# An antibody Fv against a YjgF-like protein

The target was a YjgF-like protein: MSLAPVHTADAPAAVGPYSQAIKTDSLVFLSGCIPLVPATMKVIEGGIEEQTEQAFRNFQAVLKESGCQLTDVAKTTVFLQSLGDFAAVNAIYSRVFGDHKPARSCVEVAKLPLGVLFEIEGIAVLPKKA

The starting Fv, numbered sequentially along each chain: VH: QVQLKESGPGLVAPSQSLSITCTVSGFSLTSYVVNWVRQPPGKGLEWLGMIRSDGDTYYNSALKSRLSISKDNSKSQVFLKMNSLHTDDTARYYCARQRLTVPAYWGQGTTLTVSS VL: DIQMTQSPASLSASVGETVTITCRASGNIRDELAWYQQKQGKSPQLLVYYADELADGVPSRFSGSGSGTQYSLKINSLQPEDFGSYYCQHHYIPPFTFGGGTKLEIK

Co-folded model of the target and the binder:
Amino acid sequence: MSLAPVHTADAPAAVGPYSQAIKTDSLVFLSGCIPLVPATMKVIEGGIEEQTEQAFRNFQAVLKESGCQLTDVAKTTVFLQSLGDFAAVNAIYSRVFGDHKPARSCVEVAKLPLGVLFEIEGIAVLPKKA
Amino acid sequence: QVQLKESGPGLVAPSQSLSITCTVSGFSLTSYVVNWVRQPPGKGLEWLGMIRSDGDTYYNSALKSRLSISKDNSKSQVFLKMNSLHTDDTARYYCARQRLTVPAYWGQGTTLTVSS
Amino acid sequence: DIQMTQSPASLSASVGETVTITCRASGNIRDELAWYQQKQGKSPQLLVYYADELADGVPSRFSGSGSGTQYSLKINSLQPEDFGSYYCQHHYIPPFTFGGGTKLEIK
Repeated sequence: MSLAPVHTADAPAAVGPYSQAIKTDSLVFLSGCIPLVPATMKVIEGGIEEQTEQAFRNFQAVLKESGCQLTDVAKTTVFLQSLGDFAAVNAIYSRVFGDHKPARSCVEVAKLPLGVLFEIEGIAVLPKKA
Repeated sequence: QVQLKESGPGLVAPSQSLSITCTVSGFSLTSYVVNWVRQPPGKGLEWLGMIRSDGDTYYNSALKSRLSISKDNSKSQVFLKMNSLHTDDTARYYCARQRLTVPAYWGQGTTLTVSS
Repeated sequence: DIQMTQSPASLSASVGETVTITCRASGNIRDELAWYQQKQGKSPQLLVYYADELADGVPSRFSGSGSGTQYSLKINSLQPEDFGSYYCQHHYIPPFTFGGGTKLEIK
């Protein structure tokens, strides 16, 4: 009753026992977004910059379907294959969020799905209705 | 600096085969998609196909039986081959590297004339 | 395969005018539409991708819009360098077909 799955074809389909996001009465929990192209379900070609951009496109698509904007994001968690990519990722992250600065964790991991370089998950606050 | 340059035979007789080479620099073919596009004189752009970083190929449905795209990653070369040429295949042929999912960096093109 | 229908095929306009070119897809392409400019004798240059995002270095007088199957390119306050041919292309699912083109000529 208090949990609603979110689905959009503008982000990679959920291909396992999870939803793209779950809405509660006040919060949206977004699943980790990796750099898959929604139309083909393949990892975007390129390096860390292209992968980060595609993952953010996927993240924003799920946010939009959830009824949220980037300014509604309270928390992000960024998973990197290598912290050596932090500066490139941070430049894109800063451009995406603009003046909005969510709480953030950024960590290096042993391995990401499909050998990708970048993954992001988040928590957003649903805007109040008029 | 991303660069692509097409080279080909210029003139070919009907019923023969075409081979055009796209030589690339400033990026690795193991990391990016290359597209082929042609343009007949005075006409619009026609997508021919692409080769992905892993070697998977996709073709224009109308031309698929006559087209083959391959590459040599170590030589930074992509090859377009087309069999059974017609005079309608006269066009300027371009290769282009994708940025995300869109062809963004284009070669100058090379002209193919199919004539007796 | 998704087909792109572009209109008009040709257009005459004066410097300083605003023009709009349209592109219709035969199926939903989910905003994955690009616009290119081609000057005579030159390679196409990317102007817009994802329907409304300007490529680097493209003047802000160019703007893209649309969703689903209907898309437009708008050029405000035409400059002499804007005359040439324009093409749309979807970049959703291969084949990545082009529209038929629009030749923009000086009046």

All structures and binding effects described here were computed, not measured.

## Contacts across the VH and VL loops

The first candidate, VH S53A + VL Y50S + VL Y92E, was predicted to perform far worse than the starting design. It could not be placed reliably on the target. VH Ser53 had hydrogen-bonded to target Glu45, while VL Tyr50 and Tyr92 lay against target Arg57 and Ala39. Losing the serine hydroxyl or either ring could have been responsible.

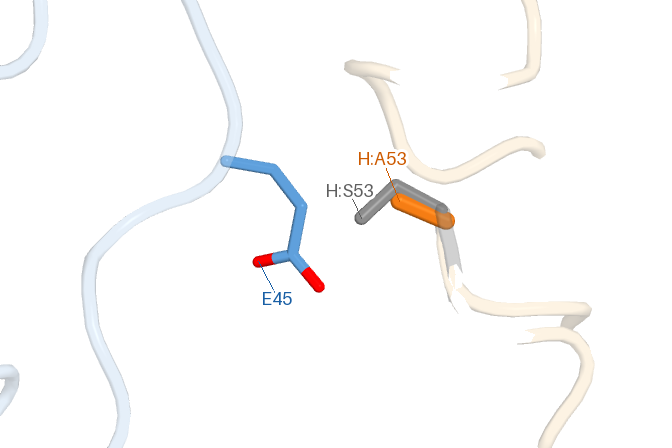
VH S53A beside target Glu45, with the old side chain gray, the new one orange and target residues blue. Here and below, any dashes link polar atoms that lie close in one sampled model; the discussion ignores those that don't recur across predictions.

With VH R99K + L100I, the modelled Fv bound far more loosely and had no well-defined position. VH Arg99 had formed a salt bridge with target Glu53, and Leu100 had nestled against target Ile44 and Glu50. Charge and hydrophobicity were conserved, so reach or shape probably mattered.

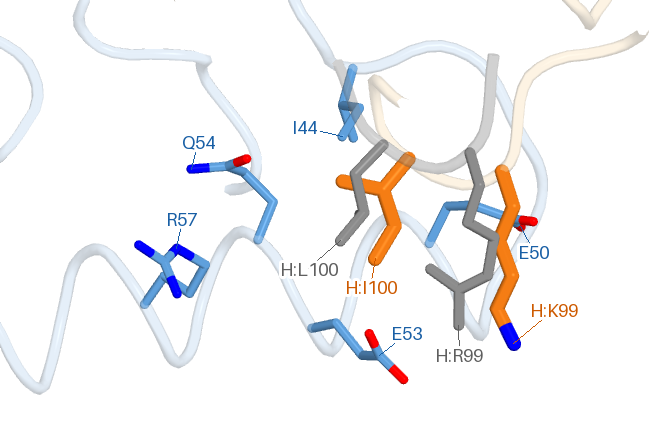
VH R99K + L100I near target Ile44, Glu50 and Glu53.

For VH Y58W + VL R30K + VL I93P, binding was expected to fall sharply. VH Tyr58 had hydrogen-bonded to target Lys42, VL Arg30 had touched target Ala9 and paired with Asp10, and VL Ile93 had met target Ala39. The variant's placement was too uncertain to show which contact suffered.

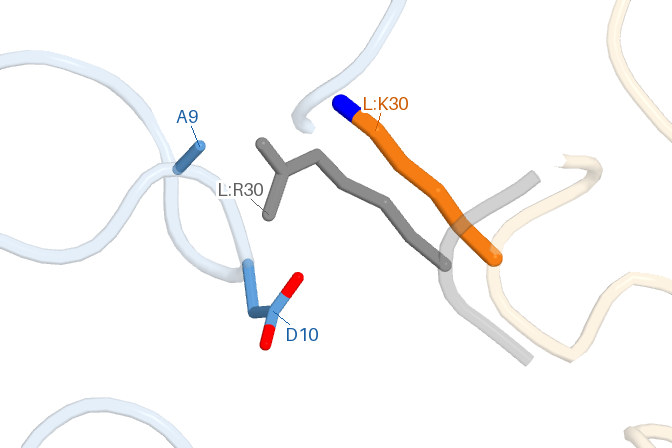
VL R30K beside target Ala9 and Asp10.

VH R99Q + VL R30H + VL Y49Q also performed far worse in the prediction, with no dependable binding geometry. Replacing the arginines with largely neutral residues presumably sacrificed their salt bridges to target Glu53 and Asp10. VL Tyr49, in the framework, had only grazed target Arg57.

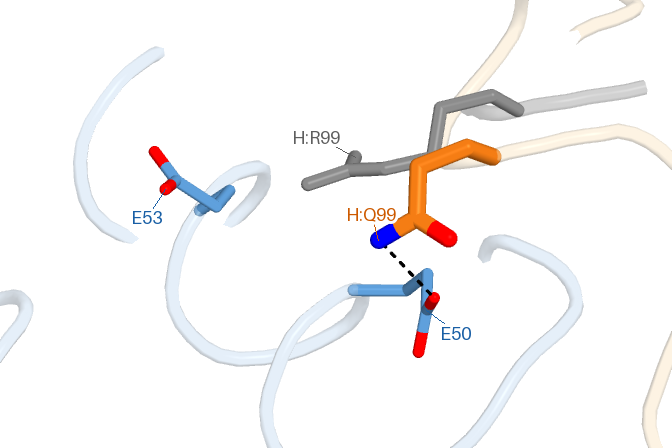
VH R99Q beside target Glu50 and Glu53.

VL R30D + Y50F was predicted to bind much more loosely, so the starting Fv remained the working design. No clear complex emerged. Phenylalanine preserved the ring that had faced target Arg57, making the charge reversal opposite target Asp10 the likelier culprit, though neither was tested alone.

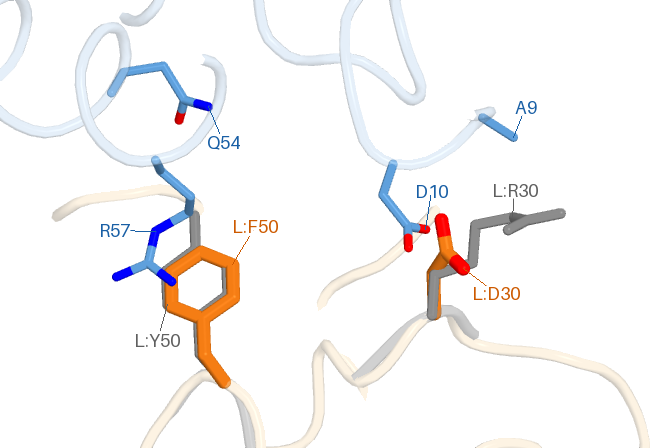
VL R30D + Y50F with target Ala9, Asp10, Gln54 and Arg57.

## Around target Glu45 and the neighbouring helix

With VH V33S + VH Q98E + VH L100F + VL I93T, binding was expected to increase, and this became the working design. VH Val33 had merely rested against target Glu45, whereas serine hydrogen-bonded to it through both backbone and side chain. A polar partner for that carboxylate plausibly helped, although the substitutions shared the credit.

VH Glu98 hardly reached the target, Phe100 lay against target Glu50 and Glu53 but gave up Ile44, and VL Thr93 kept the contact with target Ala39. Elsewhere, VH Arg52 gained a hydrogen bond to the target Val43 backbone, and VH Arg99 switched from target Glu53 to Glu49.

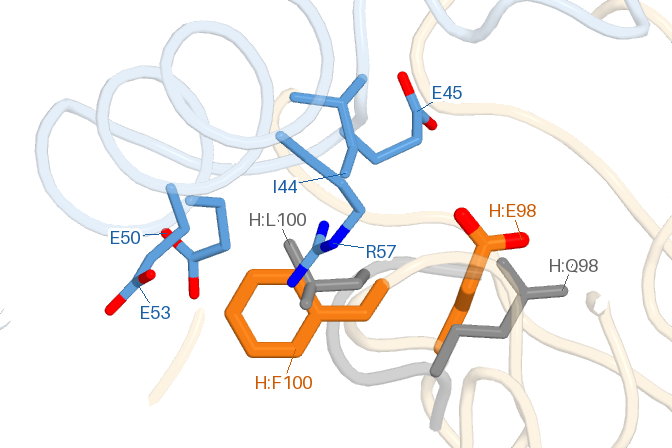
VH Q98E + L100F with target Ile44, Glu45, Glu50 and Glu53.

VH S31R + VH R52N + VH T101W + VL Y50W was predicted to perform far worse than the new working design. VH Arg31 kept the backbone hydrogen bond to target Gly46. The tryptophans touched more of the target, VH Trp101 adding Thr40 to Val37 and VL Trp50 spreading over Glu53, Gln54 and Arg57, though without tyrosine's hydrogen bond to Gln54. VH Asn52, however, lost the salt bridge to target Glu45 and the bond to Val43. Extra bulk apparently could not make up for those polar interactions.

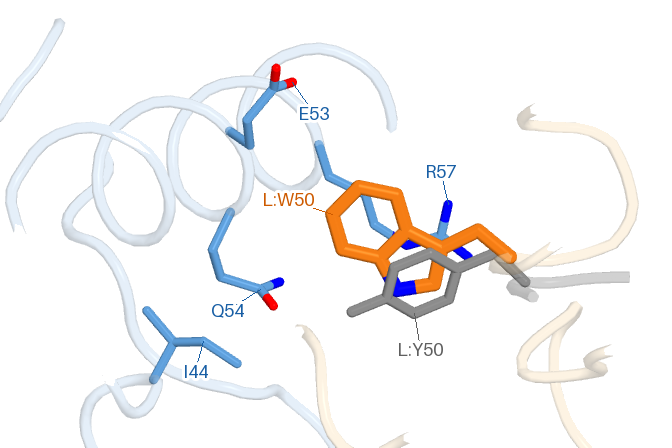
VL Y50W against target Glu53, Gln54 and Arg57.

With VH S31N + F100L + P103M, the modelled Fv bound about as before, and the working design was kept. VH Asn31 preserved the backbone bond to target Gly46, Leu100 regained target Ile44, and Met103 made no stable contact. VH Asp54 picked up a salt bridge to target Lys42 while VH Arg52 lost its bond to target Val43, so gains and losses may have cancelled.

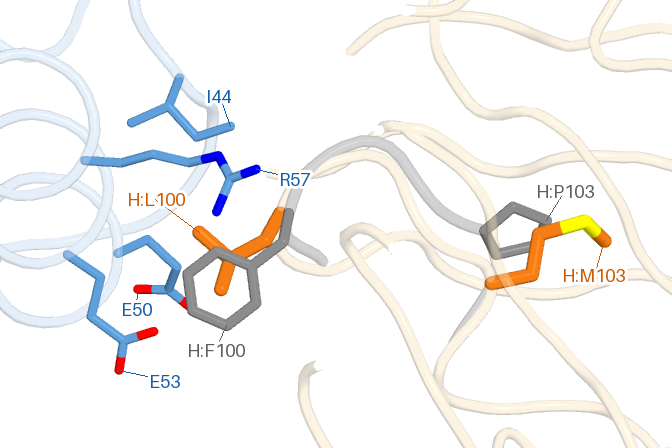
VH F100L + P103M with target Ile44, Glu50, Glu53 and Arg57.

For VH Y32E + VH D54L + VH T101S + VL R30N, expected binding dropped steeply and the complex was poorly defined. VH Tyr32 had covered target Gly46 and hydrogen-bonded to Glu50, which a glutamate would probably repel. VL Asn30 offered no charge for target Asp10, VH Ser101 had less surface for target Val37, and VH Asp54 had been only marginally involved with target Lys42.

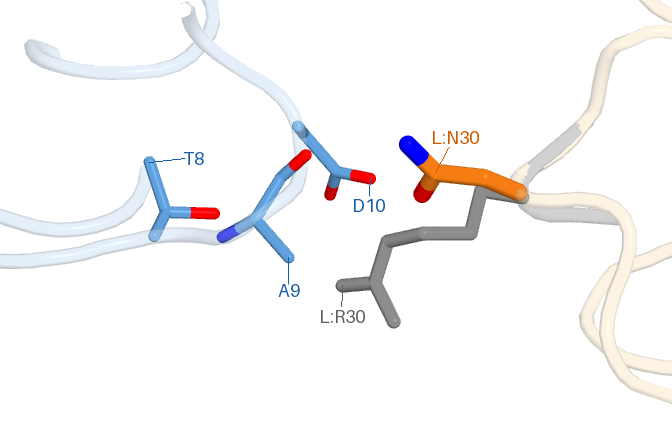
VL R30N near target Ala9 and Asp10, overlaid on the earlier design's pose.

VH S33V + VH D56T + VL P94A was predicted to perform far worse, without a trustworthy placement. It removed the VH Ser33 hydroxyl from target Glu45 and the VH Asp56 charge from target Lys42. Since the starting design had tolerated valine, suspicion fell more on the lost salt bridge, or on a loop rearrangement at VL Pro94, which had no steady contact itself.

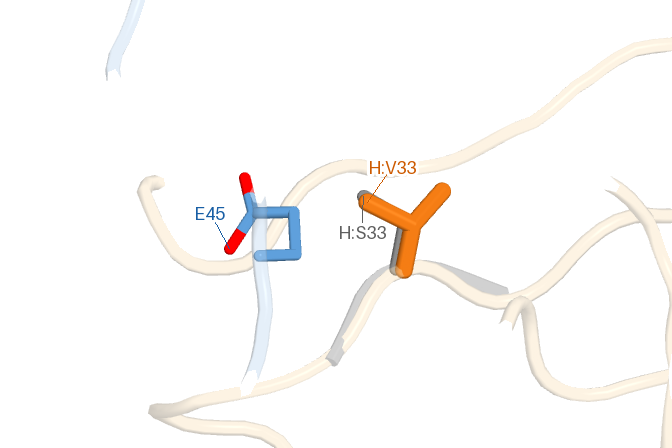
VH S33V beside target Glu45.

With VH S31Q + Y32A, the modelled Fv bound more loosely. VH Gln31 still made the backbone bond to target Gly46, but Ala32 lost the tyrosine's contacts with target Gly46 and Glu50 and only brushed Glu45. The missing ring and hydroxyl were the likeliest cause.

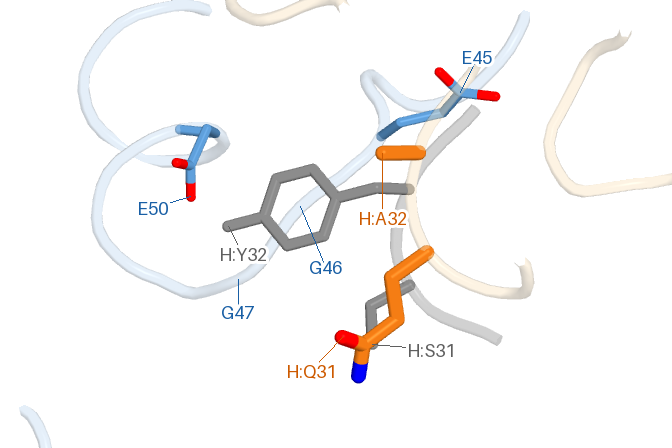
VH S31Q + Y32A with target Glu45, Gly46, Gly47 and Glu50.

For VH F100L + VL E32T + VL E53D, binding was expected to increase, making this the working design. VH Leu100 recovered target Ile44 while retaining Glu50 and Glu53. VL Glu53 had by then lost its original salt bridge to target Arg57, and the shorter aspartate restored it. VL Thr32 made no stable contact, but removed an acid facing a largely acidic site. Because F100L had already appeared in a candidate with no predicted gain, the VL substitutions may have made the difference.

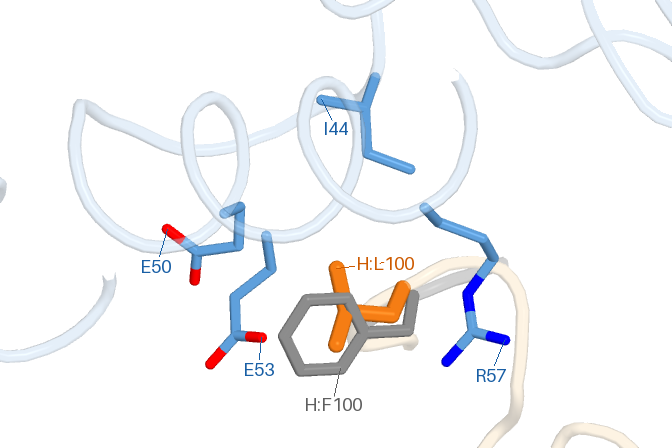
VH F100L among target Ile44, Glu50, Glu53 and Arg57.

VH S33D + VH L100G + VL Y50N was predicted to perform far worse than that working design, and its position was unresolved. Each substitution had a plausible cost. VH Asp33 brought a like charge toward target Glu45, VH Gly100 left no side chain for target Ile44, and VL Asn50 offered no ring to target Arg57.

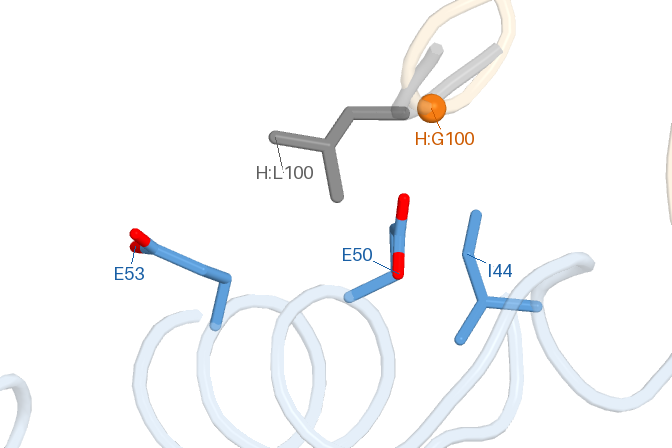
VH L100G near target Ile44, Glu50 and Glu53, overlaid on the earlier design's pose.

With VH Y32P + VL D53T, predicted binding was far weaker and no convincing complex formed. Proline lacked the ring and hydroxyl that had engaged target Gly46 and Glu50, and might also have bent the loop. Threonine could not sustain the salt bridge to target Arg57.

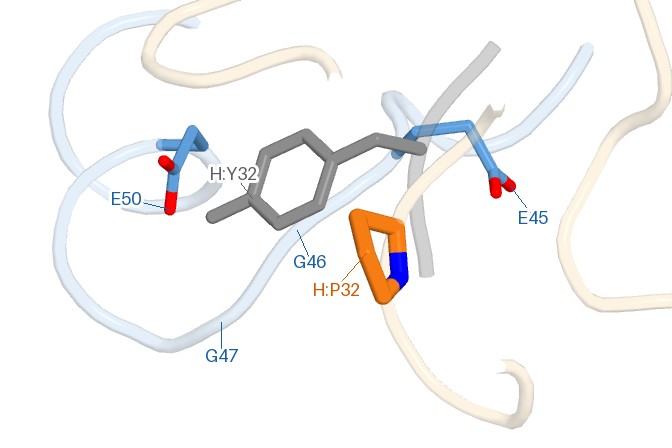
VH Y32P near target Glu45, Gly46 and Glu50.

## The edge of the interface

For VH S31N + VL F96W, binding was expected to stay level, and the working design stood. The VH residue again held target Gly46 through its backbone, and VL Trp96, like the phenylalanine, made no steady contact. Target Lys42 exchanged its salt bridge with VH Asp54 for a hydrogen bond from VH Tyr58.

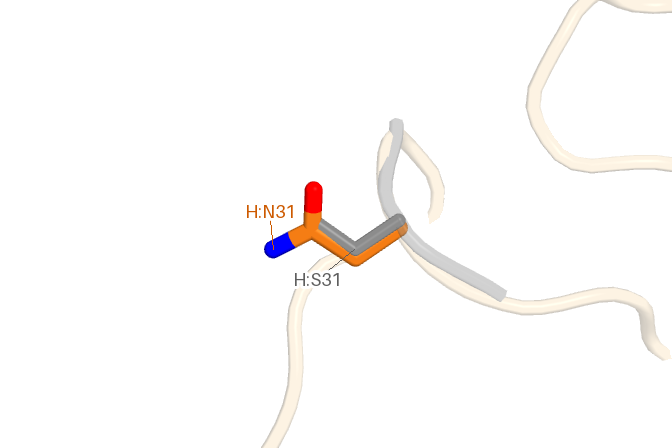
VH S31N, with no target residue close enough to draw.

VH P103M + VL F96W was predicted to perform better and became the working design. Neither position engaged the target steadily before or after, and the salt bridge between VH Asp54 and target Lys42 was lost, so the contacts did not explain the gain. An effect on loop support or VH–VL packing was possible.

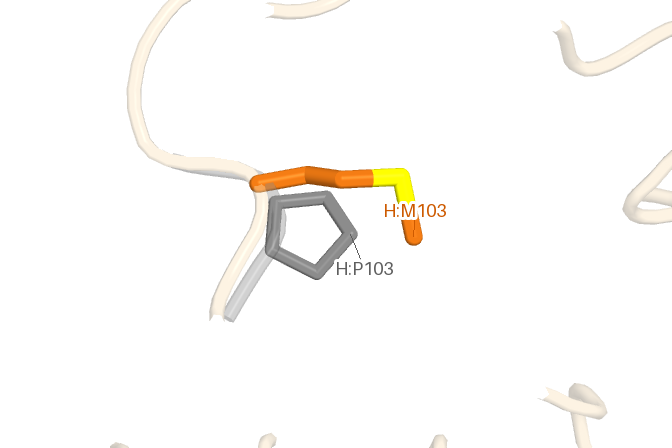
VH P103M, with no target residue close enough to draw.

With VH D54N + Y58S, the modelled Fv bound far more loosely and could not be positioned with confidence. Both original residues had only skimmed target Lys42, too little to account for so large a drop. The charge or the ring may have mattered indirectly.

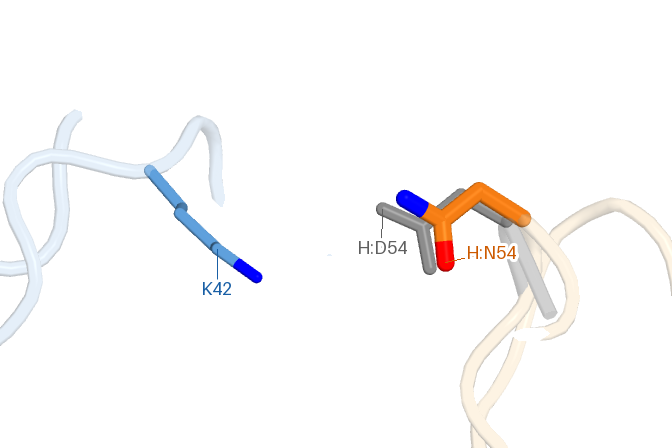
VH D54N near target Lys42, overlaid on the earlier design's pose.

## What the target wants from a binder

The best design carried VH V33S + Q98E + P103M and VL E32T + E53D + I93T + F96W. It had a confidently modelled interface and was predicted to bind far better than the start.

Its sequence was: VH: QVQLKESGPGLVAPSQSLSITCTVSGFSLTSYSVNWVRQPPGKGLEWLGMIRSDGDTYYNSALKSRLSISKDNSKSQVFLKMNSLHTDDTARYYCARERLTVMAYWGQGTTLTVSS VL: DIQMTQSPASLSASVGETVTITCRASGNIRDTLAWYQQKQGKSPQLLVYYADDLADGVPSRFSGSGSGTQYSLKINSLQPEDFGSYYCQHHYTPPWTFGGGTKLEIK

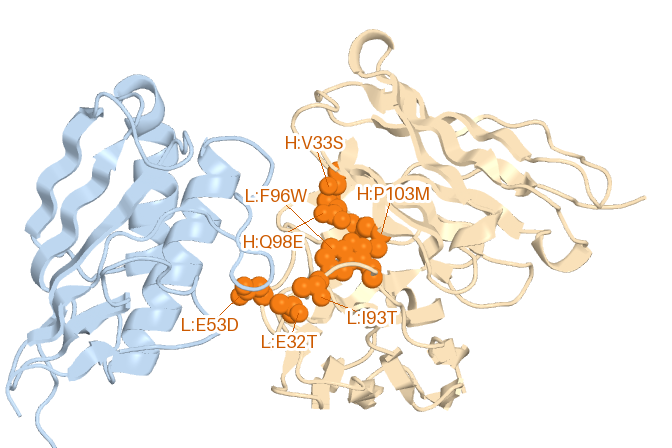
The final complex, with the target pale blue, the binder pale orange and side chains that differ from the start as orange spheres.

The predictions favored surrounding target Glu45 with hydrogen-bond donors and a positive charge, supplied by VH Ser33, Ser53 and Arg52, although VH Glu98 was tolerated nearby. They favored arginine at VH 99 for target Glu50 and Glu53 and at VL 30 for target Asp10. Target Lys42 and Arg57 suited aspartates at VH 56 and VL 53.

The preferred packing put VH Tyr32 over target Gly46 with its hydroxyl on Glu50, VH Leu100 against target Ile44, and VL Tyr50 against target Arg57. VH Thr101 covered target Val37, and VL Tyr92 and Thr93 covered target Ala39. VH 31 bound through its backbone and kept that bond with every side chain tried.

The predictions argued against replacing the contacting arginines, even with lysine, stripping the tyrosine rings, or putting acids at VH 32, VH 33 or VL 30. Every candidate combined substitutions, so these residue-level preferences remained inferences.